# Designing an antibody Fv against a Bacillales glutaredoxin family protein

The target is a glutaredoxin family protein from Bacillales. Its site includes two loops and the helices beside them, mixing charged side chains, leucines and accessible backbone.

Target sequence: MKLYTQNVCPKCMLAKMWIQQSGKEVEYINLDEHEELREVLRSKGLSSLPVLEVDGEFITDQNEIQQVFLG

Starting Fv: VH: EVQLVESGGGLVQPGGSLRLSCAASGFSVSDVPIHWVRQAPGKGLEWVGALYVTGRIDYNSNLKSRFTISRDTSKNTVYLQMNSLRAEDTAVYYCARPNGDTLGYALGYWGQGTLVTVSS VL: DIQMTQSPSSLSASVGDRVTITCRASESIRFELSWYQQKPGKAPKLLIYNADTLQSGVPSRFSGSGSGTDFTLTISSLQPEDFATYYCKQEVRSPYTFGQGTKVEIK

Modelled complex:
């Protein structure tokens, strides 16, 4: 699983807390350092952060992200 | 709370130079892109440039040779250095930053602006 | 550079009217368009981003729509505080460009 974030992102901080509580392994990708990946995500019609990628599917709904990690 | 405060505007003769400051509070200027936008009196908005987190800078191509953007993280401040000023550079200059929690660069936070007047 | 053309340049309307402002891009900008409101002597205020997403704290009478090249800002019931100039801005690539503005006057 990958979580796409940026430096100033309150919802990203919340998602990181859920991940830590779950104990699941997640790769963090900071888009402030990866402008090319930001453009890729924008070209897919995504507009908000964080973005959770699970098996090639992109999840942006905060309740869905929470359910992935905390059930 | 997020705040941006511009300063350094004033009256300057054509051919002169001026450095504007954008002092930030509530966040680090090294953590978000900072944009400069200007507005000539009675006219529309014009994007001047942006300084990104990596240090990369984009400029409006019409202004690139005369304007530079820099930052001083110890003062949490972004600068707009303007050289070889012309009458058409007369404007209110704003600094702005994007929202958090967004992929795009829509400018959710703005300073109050500082007026630059270029006049003989 | 991507040119943004707003229409109309200005309009007059009464309190309670439905107001529609359009913005056309010279090439596709997908959904990467924002709308700003500016009152005299004040900084611009973000209303809508990504064509249709309402900025936090903006009244629900504001809405945006469109994709590609044609975009619309709608005020469903104009209020006295909506007297302002409105700008669209494309965010797809630098140099980021604004439309010329639409001045909304309350009759």
């Amino acid at each position: 699983m990958k979580l796409y974030t940026q430096n100033v992102c309150p919802k990203c901080m919340l998602a990181k807390m859920w991940i830590q509580q779950s104990g699941k392994e997640v790769e963090y990708i900071n888009l402030d350092e990866h402008e090319e990946l930001r453009e890729v995500l924008r070209s897919k019609g995504l507009s908000s952060l964080p973005v959770l990628e699970v098996d090639g599917e992109f999840i942006t709904d905060q309740n869905e992200i929470q359910q992935v990690f905390l059930g | 709370e997020v705040q941006l405060v511009e300063s350094g505007g004033g009256l300057v003769q054509p051919g002169g130079s001026l450095r504007l400051s954008c002092a930030a509070s509530g966040f680090s200027v090294s953590d978000v892109p900072i944009h400069w936008v200007r507005q000539a009196p009675g006219k529309g908005l014009e994007w001047v440039g942006a300084l990104y987190v990596t240090g990369r800078i984009d400029y409006n191509s019409n202004l690139k040779s005369r304007f530079t953007i820099s930052r001083d993280t110890s003062k949490n401040t972004v600068y707009l250095q303007m050289n070889s000023l012309r009458a058409e550079d007369t404007a209110v200059y704003y600094c702005a930053r994007p929202n958090g929690d967004t992929l795009g660069y829509a400018l959710g936070y703005w300073g109050q602006g500082t007026l630059v007047t270029v006049s003989s | 550079d991507i040119q943004m053309t707003q229409s109309p340049s200005s309009l007059s309307a009464s309190v309670g009217d439905r107001v529609t402002i359009t913005c056309r891009a010279s090439e596709s900008i997908r959904f990467e368009l924002s709308w700003y409101q500016q009152k005299p002597g004040k900084a611009p205020k973000l209303l809508i981003y990504n064509a249709d997403t309402l900025q936090s704290g903006v009244p629900s009478r504001f809405s945006g729509s469109g994709s590609g090249t044609d975009f619309t800002l709608t005020i469903s019931s104009l209020q006295p505080e909506d007297f302002a100039t409105y700008y669209c801005k494309q965010e797809v690539r630098s140099p980021y460009t604004f439309g010329q503005g639409t001045k909304v006057e309350i009759k």

Numbering is sequential along each chain. All structures and outcomes here come from computation, and no affinity has been measured.

Initially, heavy-chain CDR-H1 lies against target N7 and V8, and CDR-H2 meets target D32 and E35. CDR-H3 reaches target C9, K11 and the stretch from R38 to L49, while the light chain gathers around target R42. Each mutant is made from the running best and compared with it.

## The heavy-chain loops and the light-chain rim

The first mutant combines heavy-chain P33->K in CDR-H1 with N99->L and G100->A in CDR-H3, and is predicted to be advantageous. Alanine adds a methyl group and rests against target V8, which glycine only grazed. Position 99 still just brushes target Q6, and position 33 has no lasting contact. Heavy-chain Y105 gains a hydrogen bond to target E35 as heavy-chain R56 loses its salt bridge there. The snugger fit at V8 may help, though no swap is tested alone. All three enter the running best.

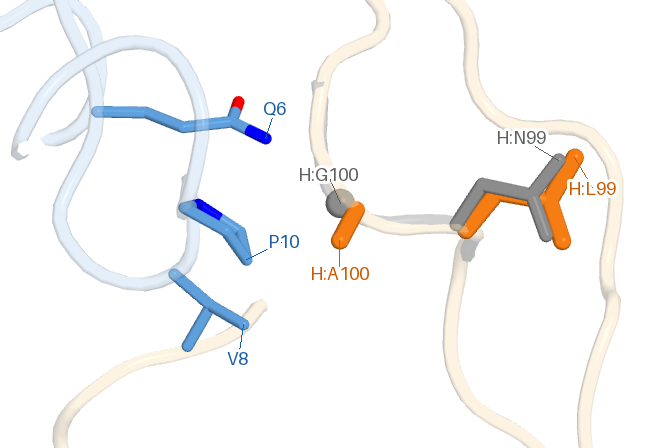
Heavy-chain G100->A and N99->L near target Q6, V8 and P10, with old side chains gray, new ones orange and target residues blue. Throughout, dashed lines are the polar contacts of just the one model drawn; the text goes by what most predictions agree on, which may be fewer bonds.

Light-chain R30->S, F31->E and E32->Q in CDR-L1, together with E91->Q in CDR-L3, are predicted to be severely damaging. Glutamine at 32 still touches target R42 and bonds to the target L46 backbone, but cannot preserve glutamate's salt bridge to R42. Position 31 loses its ring's contact with target G45 and S47, and position 91 its backbone hydrogen bond to R42. These losses apparently outweigh removing the like charge of light-chain R30 from beside that arginine.

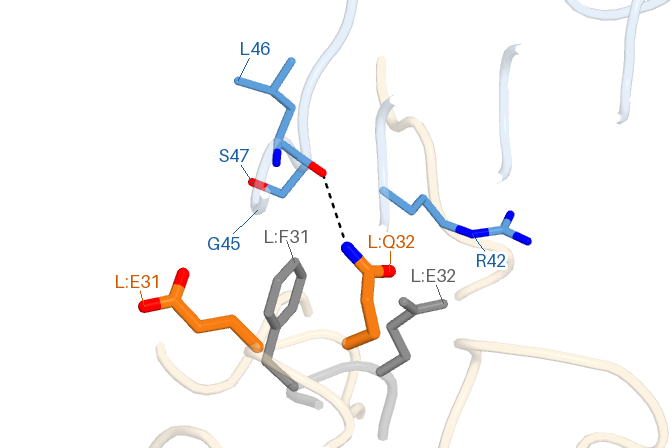
Light-chain E32->Q and F31->E beside target R42, G45, L46 and S47.

Pairing heavy-chain Y105->I in CDR-H3 with light-chain E32->M is predicted to be harmful. Tyrosine lay against target R38 and R42 and hydrogen-bonded to target E35, whereas isoleucine holds no lasting contact. Methionine touches R42 but has no charge to pair with it. Purely greasy side chains seem poorly suited to this charged helix.

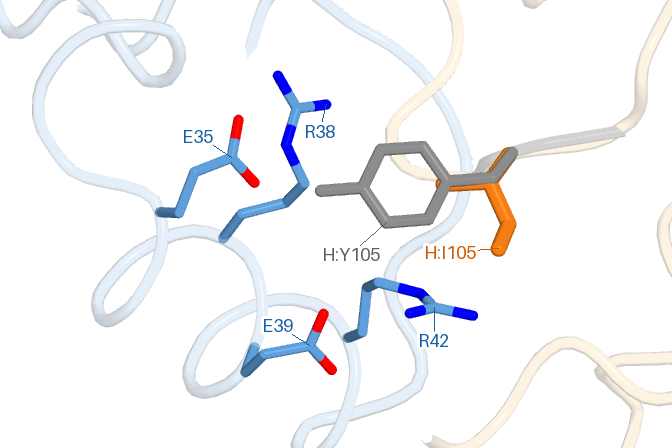
Heavy-chain Y105->I facing target E35, R38, E39 and R42.

The prediction is also damaging for heavy-chain Y52->I in CDR-H2 with L99->I, L103->M and G104->N in CDR-H3. Methionine retains leucine's contacts with target L41, L46 and L49 and reaches target L31, but its backbone no longer bonds to target R38 and R42. Asparagine at 104 adds a hydrogen bond to R42, while isoleucine keeps touching target E35 at 52 and loses the faint Q6 contact at 99. The extra reach may come at the cost of the loop's seating.

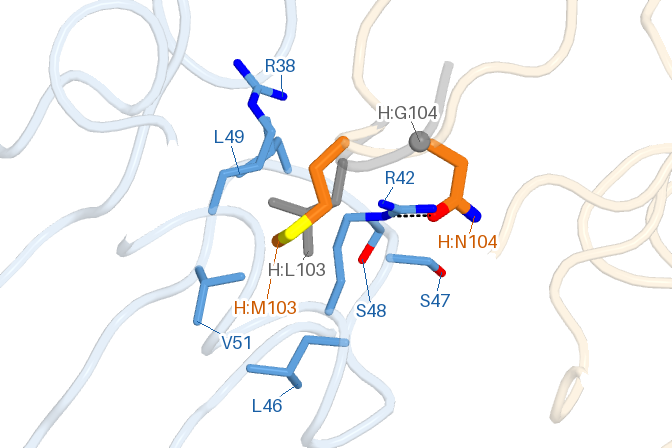
Heavy-chain L103->M and G104->N among target R38, R42, L46, S47 and L49.

Heavy-chain A100->G with light-chain R30->T, N50->W in CDR-L2 and E91->R is predicted to be very harmful. The Fv cannot be placed reliably on the target, so the new contacts are unknown. Plausible causes include losing the methyl beside target V8, crowding target S47 with tryptophan, and bringing a positive charge close to target R42.

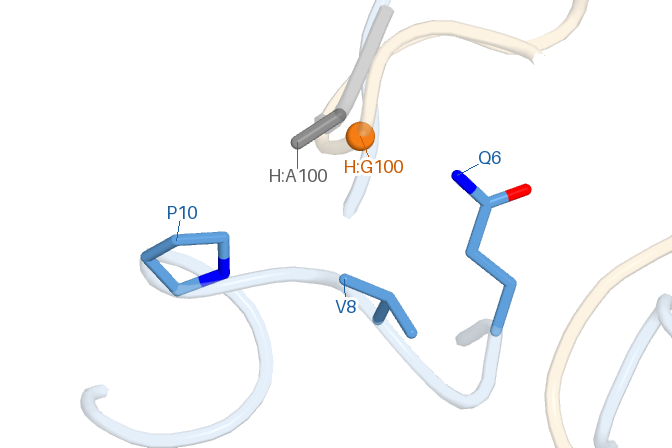
Heavy-chain A100->G near target Q6, V8 and P10.

A mutant carrying heavy-chain V53->L in CDR-H2, heavy-chain R97->Q at the base of CDR-H3 and light-chain F31->Y is predicted to be damaging. Tyrosine hydrogen-bonds to the backbone of target R42, G45 and L46, although it gives up phenylalanine's contact with target S47. Leucine touches target N7 as well as D32, and glutamine loses arginine's glancing contact with target V8. The contacts, mostly gains, do not explain the result.

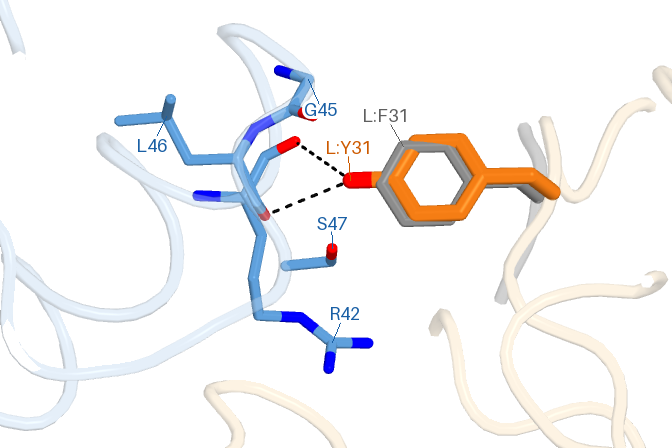
Light-chain F31->Y beside target R42, G45, L46 and S47.

## CDR-H1 and the loop around target N7

Heavy-chain D31->G in CDR-H1 and light-chain R30->L are together predicted to be strongly damaging. Aspartate rested against target N7 and hydrogen-bonded to it, a natural pairing of carboxylate and amide. Glycine offers only a backbone bond. On the other side of the interface, leucine finds no lasting partner, and light-chain E32 fits less closely against target R42.

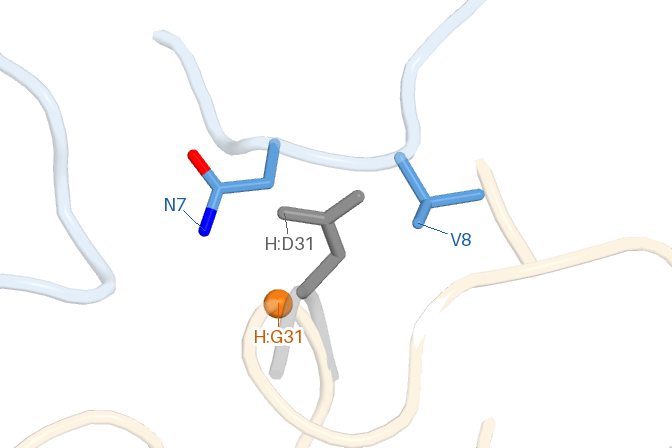
Heavy-chain D31->G next to target N7 and V8.

With heavy-chain D31->F and light-chain R30->S, the prediction is again very harmful. Phenylalanine does lie against target N7, but it too bonds only through its backbone, and serine at 30 has no stable contact. Bulk seems no substitute for aspartate's polar group. However, both this mutant and the previous one remove light-chain R30, which could equally account for their outcomes.

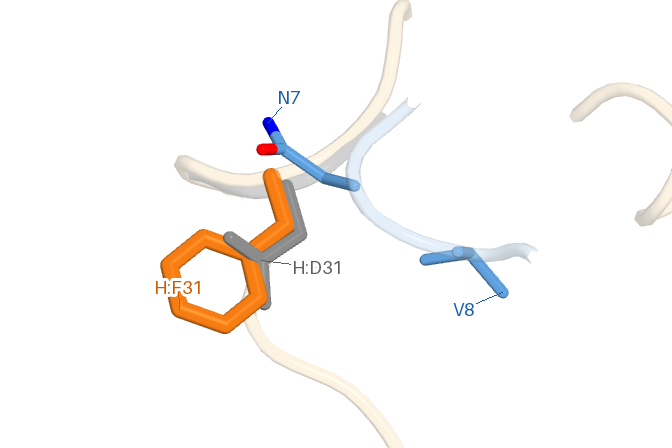
Heavy-chain D31->F next to target N7 and V8.

Heavy-chain D31->V, Y52->R and Y105->L are predicted to be severely harmful as a set. Valine touches target N7 without a side-chain hydrogen bond. Arginine at 52 lies against target E35, as tyrosine did, but forms no salt bridge. Leucine at 105 keeps target R42 while losing R38 and the bond to E35. Light-chain R30 is retained here, so the loss of polar groups at heavy-chain 31 and 105 is a reasonable suspect.

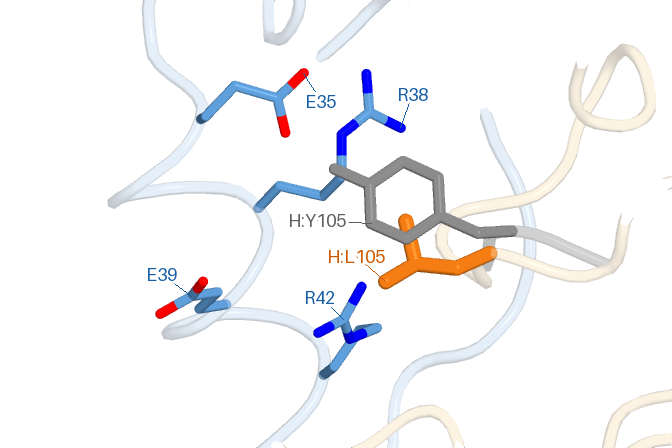
Heavy-chain Y105->L facing target E35, R38, E39 and R42.

## CDR-H3 and its neighbors

Two small CDR-H3 swaps, heavy-chain L99->T and G104->A, are predicted to be harmful. Both positions remain at the fringe of the interface, 99 near target Q6 and 104 near target R42 and S47. Their neighbors change more: heavy-chain A100 leaves target V8, and heavy-chain L103 loses contact with R42 and its backbone bond to target R38. Glycine allows backbone angles that other residues resist, so replacing it may reshape the loop, though threonine could also contribute.

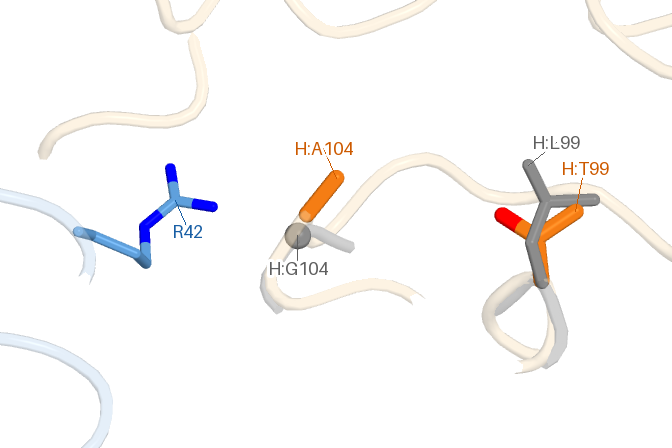
Heavy-chain G104->A and L99->T, shown with target R42.

Heavy-chain S30->N in CDR-H1, combined with A100->L and L103->F, is predicted to be highly damaging. Position 30 still only skims target N7. The larger side chains reach further, leucine to target P10 and phenylalanine to target S48, but position 103 loses its backbone bonds to target R42 and S47. The added bulk probably keeps CDR-H3 from settling against the target.

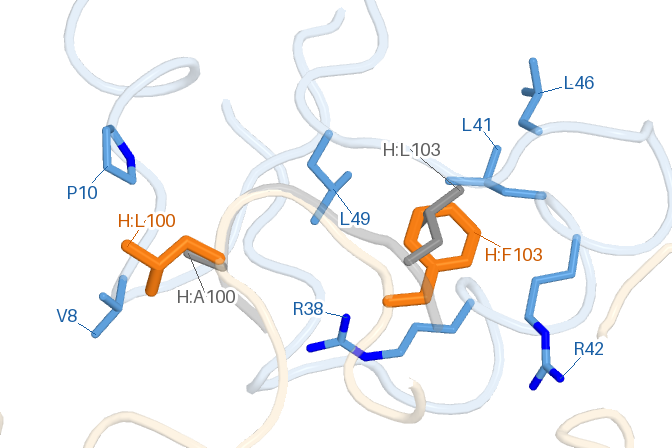
Heavy-chain L103->F and A100->L with target V8, P10, L41, R42, L46 and L49.

For heavy-chain L99->V with light-chain V92->L in CDR-L3, the prediction is helpful. Position 99 still grazes target Q6, and position 92 grazes target R42 but no longer E39. Heavy-chain L103 even loses its backbone bond to R42. The contacts leave the gain unexplained, and an effect on loop shape is only a possibility. Both swaps join the running best.

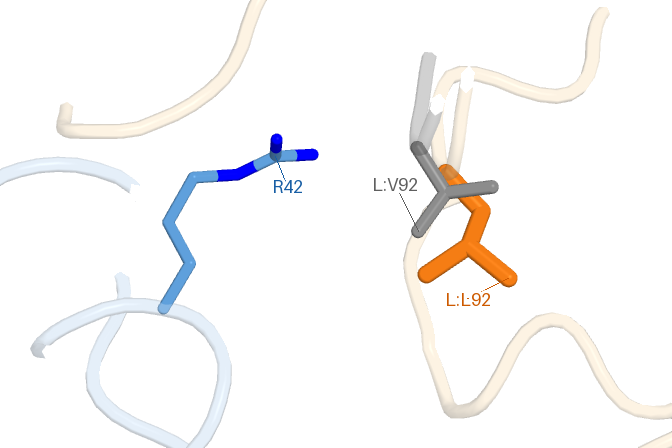
Light-chain V92->L near target R42.

## Around the charged helix

Heavy-chain T54->K in CDR-H2 and light-chain E91->D are predicted to be tolerated, with little change either way. Lysine lies along target E33, which threonine only brushed, but makes no salt bridge. Aspartate keeps the charge at 91 and the hydrogen bond to target R42, which comes from the backbone and so need not depend on side-chain length. The running best stays as it is.

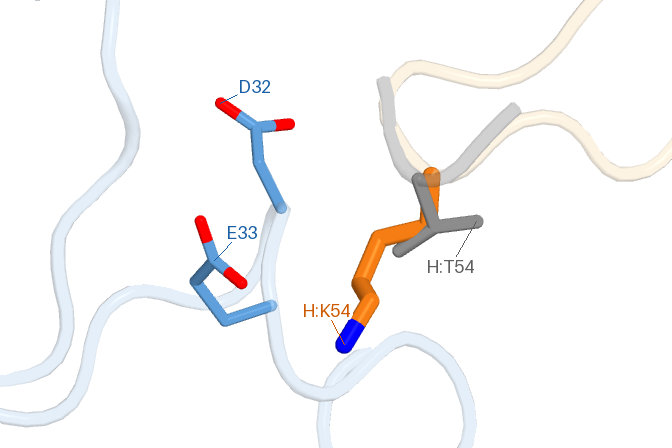
Heavy-chain T54->K beside target D32 and E33.

Combining heavy-chain D31->G, L103->V and Y105->E with light-chain L92->F is predicted to be very damaging. Glutamate at 105 places a negative charge near target E35, where tyrosine had hydrogen-bonded to E35 and E39 and covered R38 and R42. The shorter valine loses target L46, glycine keeps only a backbone bond to target N7, and phenylalanine merely skims E39. Repulsion and reduced packing probably both contribute.

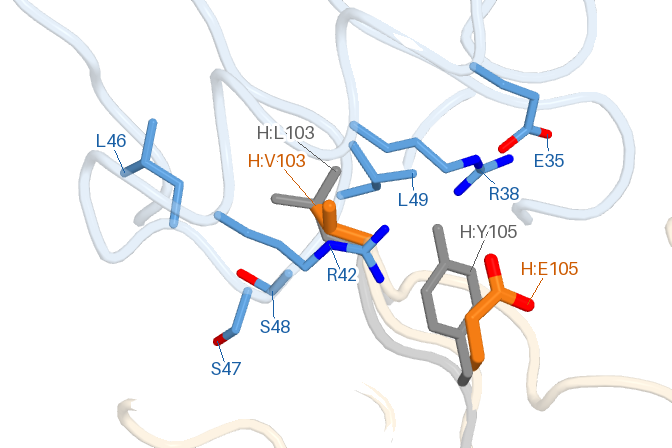
Heavy-chain L103->V and Y105->E among target E35, R38, R42, L46 and L49.

Heavy-chain Y105->R and light-chain E32->R are predicted to be strongly harmful. No trustworthy arrangement of the complex emerges. In the running best, both positions engage target R42, one through a ring and the other through a salt bridge. Arginines here would presumably repel it, despite the target glutamates nearby.

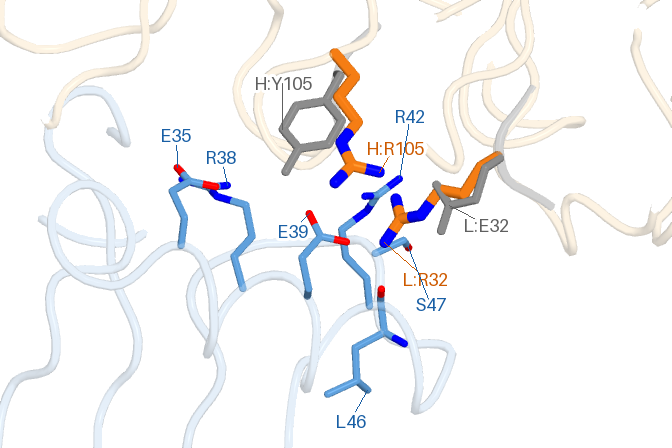
Heavy-chain Y105->R and light-chain E32->R, laid onto the earlier design's pose, near target E35, R38, E39 and R42.

Heavy-chain T54->K and light-chain E91->D return, now with heavy-chain A106->Q in CDR-H3 and light-chain Y96->F in CDR-L3, and the mutant is predicted to be advantageous. Positions 54 and 91 behave as before, while 106 and 96 have no lasting target contact before or after. Yet the backbones of heavy-chain L103 and light-chain L92 gain bonds to target R42, and light-chain N50 bonds to target S47, although some contacts with target R38 and E35 lapse. Since the first pair alone was harmless, one or both added swaps probably help indirectly, by adjusting the loops. All four are carried into the running best.

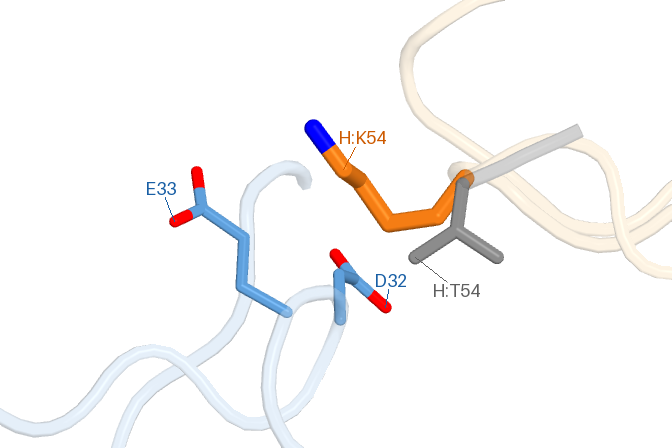
Heavy-chain T54->K alongside target D32 and E33.

Heavy-chain K33->D, Y52->H and L103->H with light-chain N50->Q are predicted to be severely damaging. The complex is too uncertain for its contacts to be read. In the running best, heavy-chain K33 forms salt bridges with target D32 and E35, which aspartate would be expected to repel. Histidine at 103 would put a polar ring among target leucines, and the other swaps may disturb contacts with target E35 and S47.

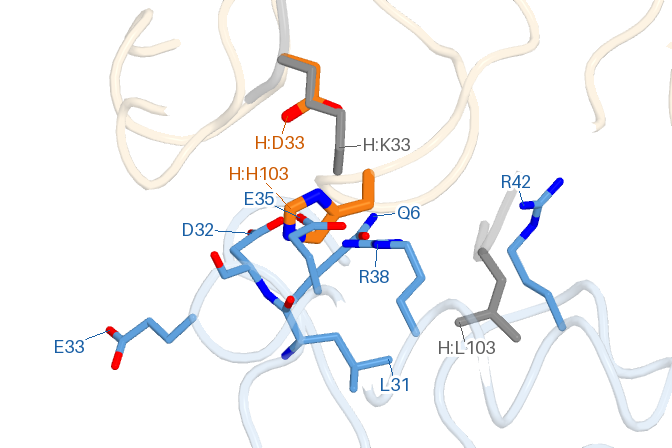
Heavy-chain L103->H and K33->D, laid onto the earlier design's pose, near target L31, D32, E35, R38 and R42.

## What the target wants from a binder

The best design overall carries heavy-chain P33->K, T54->K, N99->V, G100->A and A106->Q, plus light-chain E91->D, V92->L and Y96->F. It is predicted to be far better than the start, and its interface is modelled with confidence.

Final Fv: VH: EVQLVESGGGLVQPGGSLRLSCAASGFSVSDVKIHWVRQAPGKGLEWVGALYVKGRIDYNSNLKSRFTISRDTSKNTVYLQMNSLRAEDTAVYYCARPVADTLGYQLGYWGQGTLVTVSS VL: DIQMTQSPSSLSASVGDRVTITCRASESIRFELSWYQQKPGKAPKLLIYNADTLQSGVPSRFSGSGSGTDFTLTISSLQPEDFATYYCKQDLRSPFTFGQGTKVEIK

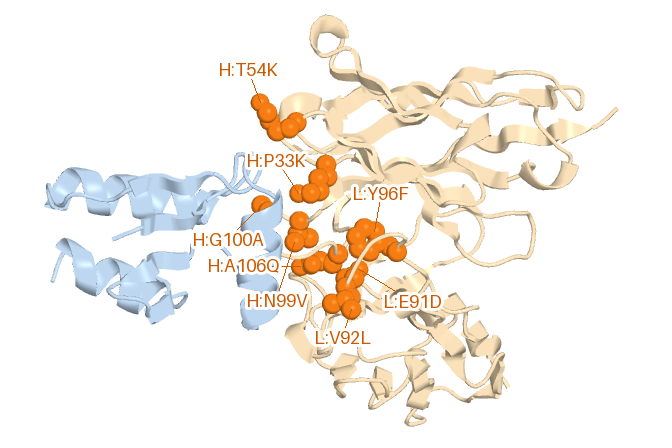
The final complex, with the target pale blue, the binder pale orange and side chains that differ from the start as orange spheres.

Because every mutant combines swaps, single-position preferences remain inferences. The predictions favor a CDR-H3 with leucine at heavy-chain 103, nestled among target L41, L46 and L49 and paired backbone to backbone with target S47. Around it they favor small residues, alanine at 100 and glycine at 104, and tyrosine at 105, whose ring and hydroxyl suit the charged helix. Heavy-chain D101 and T102, never varied, add hydrogen bonds to the target.

Target R42 is the other focus. The favored light chain offers it a salt bridge from E32 and backbone bonds from 91 and 92, with an acid at 91, while F31 covers target G45 and S47. Light-chain R30 is best kept despite its charge, since every mutant replacing it fares much worse. At the edges, the predictions favor heavy-chain D31 against target N7 and heavy-chain K33 near target D32 and E35.

They disfavor new positive charges facing target R42, acids facing target E35, greasy replacements for polar partners, and extra bulk in the middle of CDR-H3. Added contacts appear to count for less than a well-seated loop.